Mutating an antibody Fv against a Microcystis head-tail joining protein

Our starting design is an antibody Fv, modelled with its VH loops doing most of the touching and VL at the edge. Its target is a head-tail joining protein from Microcystis, or possibly one domain of it. Every structure and every effect on binding here comes from prediction, with nothing measured in a laboratory.

The target sequence: MLNENLDTFLDLDHFAVTATLGNVAVKVIFDDTFAAFELGAEGRSITAFGKSSDLINVSHGDGIEVNGIDYVVVGVQPQGDGAFTLLILKQQ

The starting design: VH: EVQLQQSGPELVKPGASVKISCKASGYSFNYYFMNWVKQSHGKNLEWIGLIFPLNRRTRYNQKFKGKATLTVDKSSRTAYMELLSLTSEDSAVYYCARSEPFESYFDVWGAGTTVTVSS VL: DIQMTQTTSSLSASLGDRVTISCRASQDIDNNLHWYQQKPDGTVNLLIFYADKLQSGVPSRFSGSGSGTDYSLTISNLEQEDIATYFCQQTYSLPYTFGGGTKLEIK

Predicted complex (target, then binder):
């Protein structure tokens, strides 16, 4: 049996959502999936992935709102060839 | 140089499955989407879906749900597409194609893999 | 699904000609329209993205125009290497969809 209804929840930008950094809106790929195996059983790995040009002024301790929920940046990791930045988040 | 190297031609029987590969080089594999496209005899192109290797999330054209499964192996920088329950309608050339996250155009294409389903 | 129509399936032209290939979307796609070239050997290259932006390394004799539902690819000063099939693609909404292609031949 095909479960056709699960695919109607595709993101508007195919994965991306709009996040708010202070008063600035940016597009990120948001992931709140638990990464139990690679980080051990203790951690939830909440991340926001975006263009480095959009995230250039983000620092540890900054607030970010995603899908109506406030998070704190606890890690800022350049990715790939430096074109992208991965933010590690915790919910406030 | 950015390259997508696809596996060789497949000749398969109806009802079987096939898994074709797309090996990436020259760029940061994890941080770009990999798309798959079917070209049927007569030139029609159809988007099958995409996978984001960083988090392994997928999006499928509803037409291909249950037919195609997209996966990646990050360590070998290889994307895979498995086609199930093959019929003659699945005979086609299959392309992988890269797109940047937050962009939608396909900037690099593989050379294509011919799948022939014969009785 | 958004349907993409290329009404001309094949086109013959002479070297040095200017040719225009049309693509129509079934709804407004807000310039989320890309053009690809497929050579006779199956090689696919991006030519134009977001209606009118030229991909790096593509000769300037290729150009794109249009908006809303109606888009065009123009090849000026046609060369032998331009023998190919040309596809438009919309990426405004999922699923992404392609036009049926326009095969360009030299007469």
């Amino acid at each position: 049996m095909l479960n056709e209804n699960l695919d109607t929840f595709l993101d508007l930008d195919h994965f991306a959502v709009t996040a708010t950094l202070g008063n600035v809106a940016v597009k990120v790929i948001f992931d709140d999936t638990f990464a139990a195996f690679e980080l051990g059983a203790e951690g939830r790995s909440i991340t926001a992935f975006g263009k480095s040009s959009d995230l250039i002024n983000v620092s540890h301790g900054d607030g970010i709102e995603v899908n109506g929920i406030d998070y704190v940046v606890v890690g800022v990791q350049p990715q790939g060839d430096g074109a992208f930045t991965l933010l590690i988040l915790k919910q406030q | 140089e950015v390259q997508l190297q696809q596996s060789g031609p497949e000749l398969v029987k109806p009802g079987a499955s096939v898994k074709i590969s797309c090996k990436a080089s020259g760029y940061s594999f994890n941080y770009y989407f990999m798309n798959w496209v079917k070209q049927s005899h007569g030139k029609n192109l159809e988007w099958i879906g995409l996978i984001f290797p960083l988090n392994r999330r997928t999006r499928y054209n509803q037409k291909f749900k249950g037919k195609a499964t997209l996966t990646v192996d990050k360590s070998s920088r290889t994307a895979y597409m498995e086609l199930l329950s093959l019929t003659s309608e699945d005979s086609a050339v299959y392309y992988c194609a890269r797109s940047e996250p937050f962009e939608s155009y396909f900037d690099v294409w593989g050379a294509g893999t011919t799948v022939t389903v014969s009785s | 699904d958004i349907q993409m129509t290329q009404t001309t399936s094949s086109l013959s032209a002479s070297l040095g000609d200017r040719v225009t290939i049309s693509c129509r979307a079934s709804q407004d796609i807000d310039n989320n329209l890309h053009w690809y070239q497929q050579k006779p050997d199956g090689t696919v290259n991006l030519l134009i993205f977001y209606a009118d932006k030229l991909q790096s390394g593509v000769p300037s004799r290729f150009s794109g125009s249009g908006s809303g539902t109606d888009y065009s690819l123009t090849i000026s000063n046609l060369e032998q290497e331009d023998i190919a099939t040309y596809f438009c693609q919309q990426t405004y909404s999922l699923p992404y969809t392609f036009g049926g292609g326009t095969k360009l031949e030299i007469k």

Numbering runs sequentially along each chain, without an antibody scheme. Binder residues carry VH or VL, and all others belong to the target.

At the outset, VH F33, VH L50, VH F52 and VH R57 gather around F15, in a target loop, while VL L94 and VL Y96 meet neighbouring H14. VH Y31, VH L54 and VH P101 lean on F49, in a strand. VH F102 lies across the strands nearby, and VH E103 pairs with K51. Each round is compared with the reference, the best design so far.

1. We begin with two VH mutations, Y to V at position 31 and P to D at position 101. The predicted outcome for engagement of the target is a large loss. VH Y31 had rested on F49 and hydrogen-bonded to Q79, and VH P101 on F49 and F84. Now the model cannot place the antibody with confidence. A carboxylate against aromatic rings is a plausible cause, but we cannot separate the mutations. We keep the starting design.

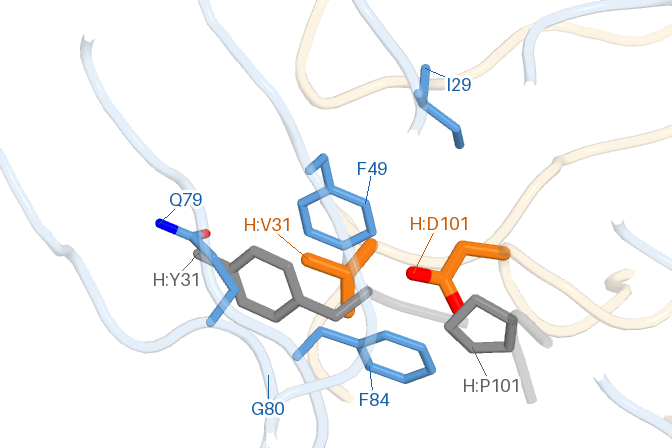
VH Y to V at position 31 and P to D at position 101 near F49, Q79 and F84, with old side chains gray, new ones orange and target residues blue. The close-ups each come from a single predicted structure, whose polar contacts are dashed; the text counts only contacts that most of the models share.

2. Next is F to Y at position 33 of VH, in CDR-H1. The computed result is tighter binding. The phenylalanine touched F15 and I29. The tyrosine keeps F15, trades I29 for D13 and H14, and hydrogen-bonds to D13. VH L50 also reaches H14 and VH E100 reaches F84, although VH R59 loses its salt bridge to D11. The added hydroxyl seems to suit this partly polar loop. This becomes the reference.

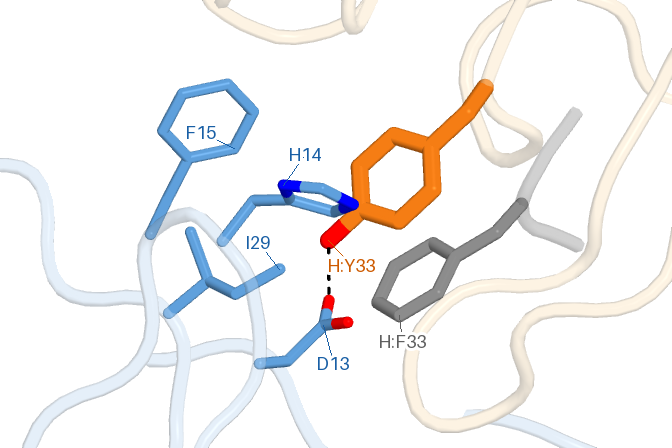
VH F to Y at position 33, with D13, H14, F15 and I29.

3. In CDR-H2 we have R to I at position 59 of VH. Predicted affinity goes down. In the reference, the arginine lies against H14 and F15 and hydrogen-bonds to the H14 backbone. Isoleucine retains only F15, and farther off, VH K74 loses its salt bridge to E38. A short hydrocarbon side chain cannot donate that hydrogen bond, which may explain the loss. The reference stands.

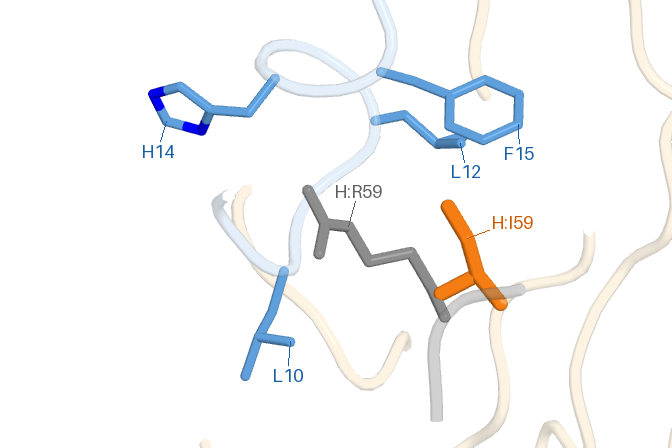
VH R to I at position 59, beside H14 and F15.

4. This round pairs Y to F at position 33 with R to G at position 56, both in VH. The modelled outcome is a loss in engagement. VH F33 returns to I29 but gives up the hydrogen bond to D13, and VH G56 has no side chain to continue the salt bridge with E38, in a target helix. Round 2 suggests the missing hydroxyl matters, while the glycine's own share is unknown. Neither mutation is kept.

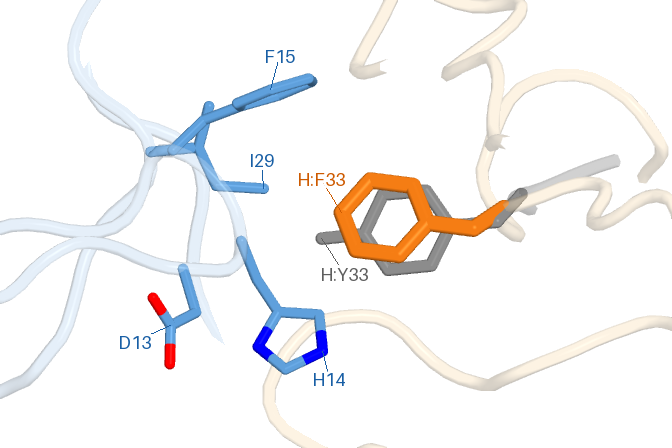
VH Y to F at position 33, with D13, H14, F15 and I29.

5. Now take Y to W at position 32 of VH. Binding is computed to be weaker. The tyrosine sat against F84, whereas tryptophan only grazes it, and a restored salt bridge from VH R59 to D11 does not compensate. Presumably the larger ring fits this spot less well. We stay with tyrosine.

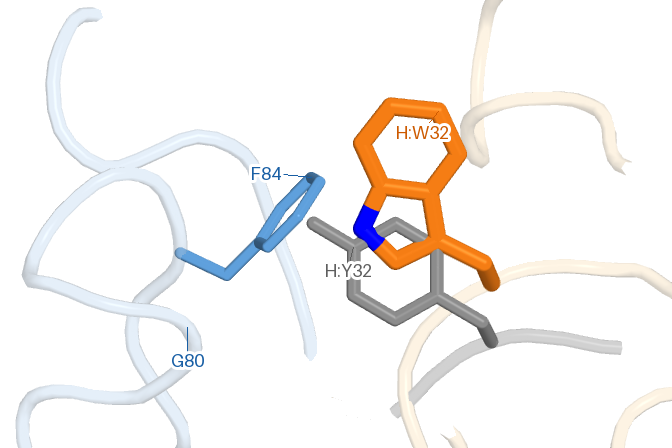
VH Y to W at position 32, near G80 and F84.

6. Here we combine P to I at position 101 of VH with Y to W at position 96 of VL. Expected affinity falls. VH I101 keeps the proline's contacts with F49 and F84 and adds I29 and K51. VL W96, however, shifts to D13, abandoning the tyrosine's packing and hydrogen bond with H14. The salt bridge from VH E103 to K51 and the bond from VH R59 to the H14 backbone also go. Those polar losses may outweigh the added packing, though either mutation could be responsible. Both are dropped.

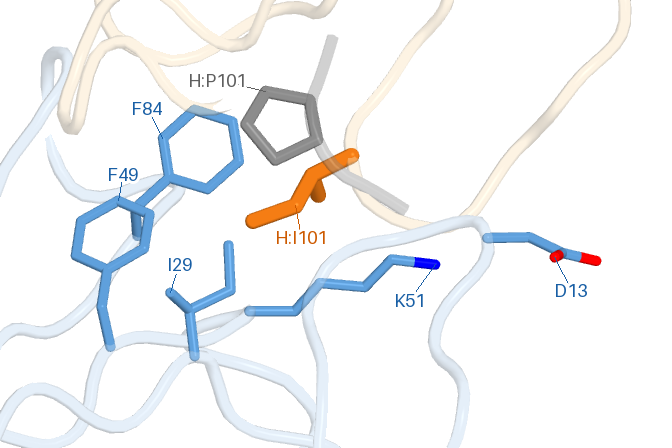
VH P to I at position 101, with I29, F49, K51 and F84.

7. In CDR-H3 comes F to M at position 102 of VH. The predicted effect on engagement is a large loss. The phenylalanine covered A16, K27 to I29 and F49 to K51, while its backbone hydrogen-bonded to D13. With methionine, no reliable bound arrangement emerges. A flexible hydrophobic chain is apparently a poor substitute for a broad, flat ring here. The reference is unchanged.

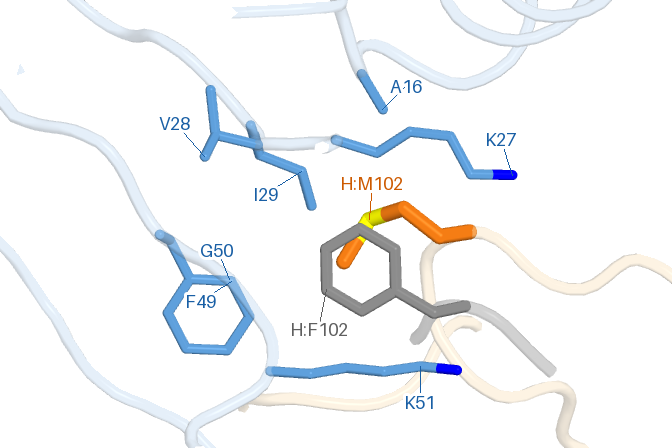
VH F to M at position 102, among K27, I29, F49 and K51.

8. Back in CDR-H1, we have Y to P at position 31 of VH. The calculation gives tighter binding. Proline still touches F49 and Q79, without the tyrosine's hydrogen bond to Q79. VH F102 gains F84, while VH Y33 and VH L50 slip off H14 and VH K74 loses E38. These contacts do not really explain the gain, though proline might steady the loop in a useful shape. This is our new reference.

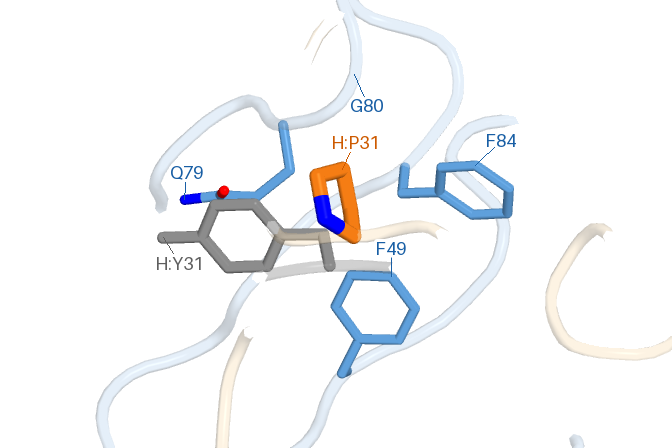
VH Y to P at position 31, beside F49 and Q79.

9. We now pair L to R at position 54 of VH with Y to D at position 92 of VL. Predicted affinity goes up. The leucine touched F49. Arginine keeps that contact, adds L86 and forms a salt bridge with D31, so its long stem meets hydrophobic residues while its tip meets an acid. VL D92 gives up the tyrosine's contact with L12 and finds no lasting partner. Elsewhere, VH Y32 hydrogen-bonds to the G80 backbone and VH Y33 and VH W47 touch H14, while VH R57 loses a bond to the F30 backbone. The arginine is an appealing explanation, but it is never tested alone. Both mutations join the reference.

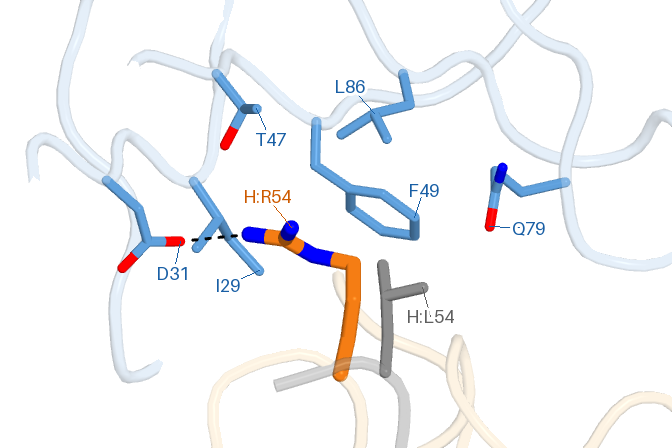
VH L to R at position 54, with D31, F49 and L86.

10. Consider E to D at position 100 of VH, in CDR-H3. The modelled outcome for engagement is a large loss. Glutamate only brushed F84, and aspartate sits against it. Meanwhile VH P31 leaves Q79, and VH Y32 loses its packing and hydrogen bond at G80. The charge is the same, so perhaps shortening the side chain disturbs how the neighbouring CDR-H1 sits. We keep glutamate.

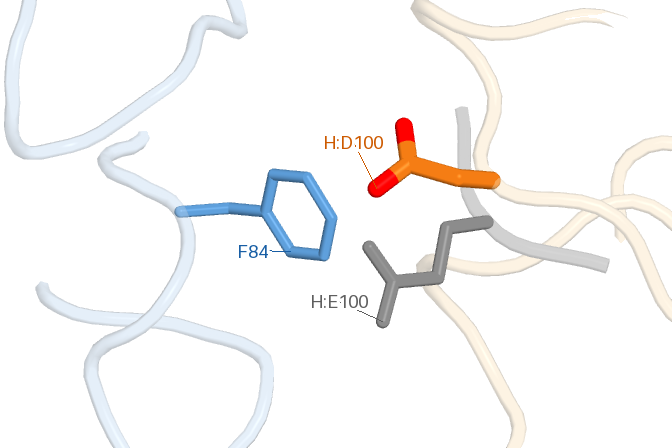
VH E to D at position 100, next to F84.

11. Two VH mutations come together, T to D at position 58 and F to L at position 102. Computed binding is much weaker. Position 58 hardly meets F15 with either residue. VH L102 retains K27, I29, G50 and K51, but loses V28, F49, F84 and all contact with D13, including the backbone hydrogen bond. VH Y32 also leaves G80. Given round 7, the missing ring is the likelier cause, although the aspartate may contribute. Neither is carried forward.

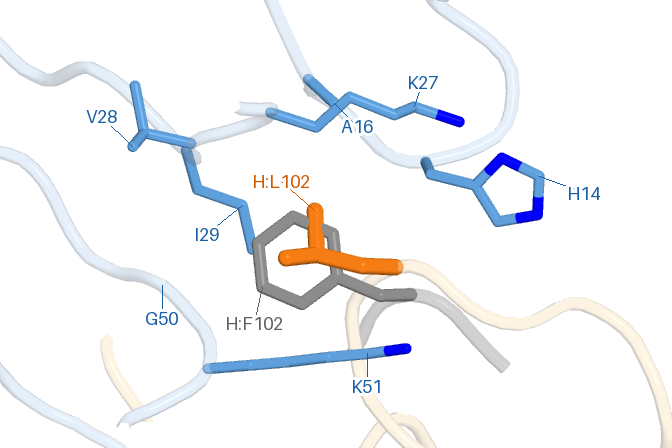
VH F to L at position 102, with K27, I29, G50 and K51.

12. Next comes N to T at position 30 of VH. Expected affinity stays about level. Neither side chain holds a steady contact with the target, which fits a position with little say in the interface. The reference keeps asparagine.

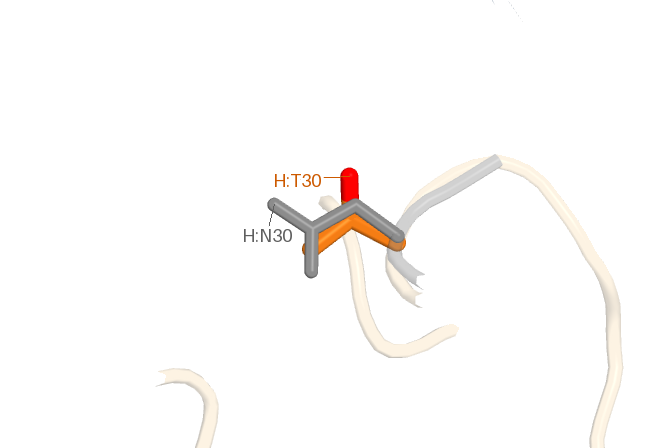
VH N to T at position 30, with no target residue close enough to draw.

13. In CDR-H2, take R to K at position 57 of VH. The predicted outcome for engagement is a loss. Like arginine, lysine lies on F15 and forms a salt bridge with D31, so the local contacts do not explain it. The differences lie elsewhere, as VH Y32 leaves G80 and VH Y33 leaves H14. Arginine's flat guanidinium group may hold the antibody in a better position. The reference stands.

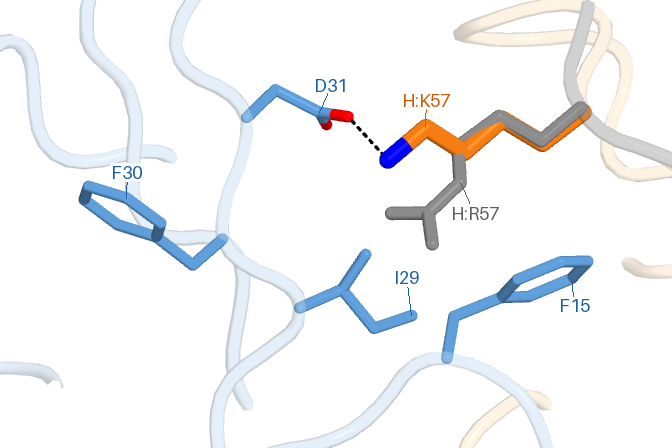
VH R to K at position 57, with F15 and D31.

14. At the same site we have R to V at position 57 of VH. Binding is computed to be much weaker. Valine touches F15 but cannot pair with D31, and VH Y33, VH W47 and VH L50 all lose H14. Giving up both reach and charge seems to loosen the hold on that loop. Arginine stays.

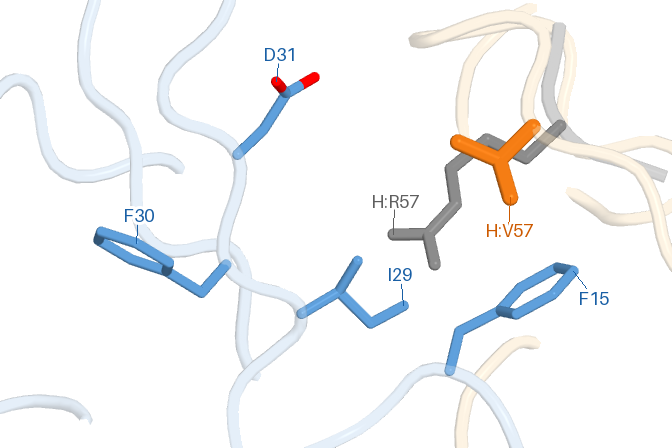
VH R to V at position 57, with F15 and D31.

15. Then there is R to N at position 57 of VH. Predicted affinity drops. Asparagine keeps F15 and loses the D31 salt bridge, and again VH Y32 leaves G80 and VH Y33 leaves H14. Since lysine also falls short, charge alone cannot be the explanation, and arginine's length and shape probably count too. The reference is unchanged.

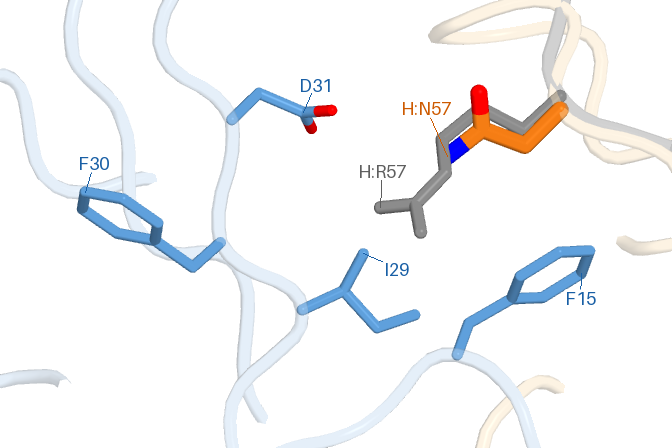
VH R to N at position 57, with F15 and D31.

The best design overall is therefore the one from round 9, carrying VH P31, VH Y33, VH R54 and VL D92. It is predicted to bind far better than the start, with a confidently modelled interface.

Its sequence: VH: EVQLQQSGPELVKPGASVKISCKASGYSFNPYYMNWVKQSHGKNLEWIGLIFPRNRRTRYNQKFKGKATLTVDKSSRTAYMELLSLTSEDSAVYYCARSEPFESYFDVWGAGTTVTVSS VL: DIQMTQTTSSLSASLGDRVTISCRASQDIDNNLHWYQQKPDGTVNLLIFYADKLQSGVPSRFSGSGSGTDYSLTISNLEQEDIATYFCQQTDSLPYTFGGGTKLEIK

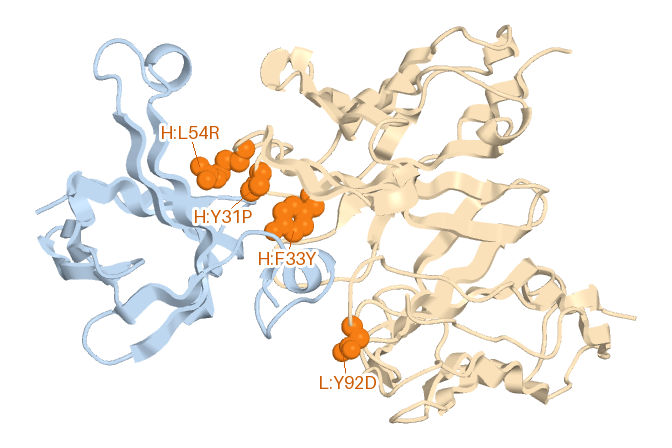
The whole final complex, with the target pale blue, the binder pale orange and side chains that differ from the start as orange spheres.

So what does this target want? On the strand surface around I29, F49 and F84, the predictions favor the aromatic ring of VH F102, flanked by prolines at VH positions 31 and 101, with VH F52 alongside. At the D13 to F15 loop they favor side chains that both pack and hydrogen-bond, namely VH Y33, VH R59 and, less certainly, VL Y96. Toward G80 and F84 they favor VH Y32 and the full length of VH E100.

The preferred design also answers the target's charges. VH R57 and VH R54 meet D31, VH R56 and VH K74 meet E38, and VH E103 meets K51, although only VH R57 among these is tested alone. The predictions argue against replacing the ring at VH position 102 with methionine or leucine, enlarging VH Y32, shortening VH E100, or exchanging the arginines at VH positions 57 and 59, even for lysine at 57.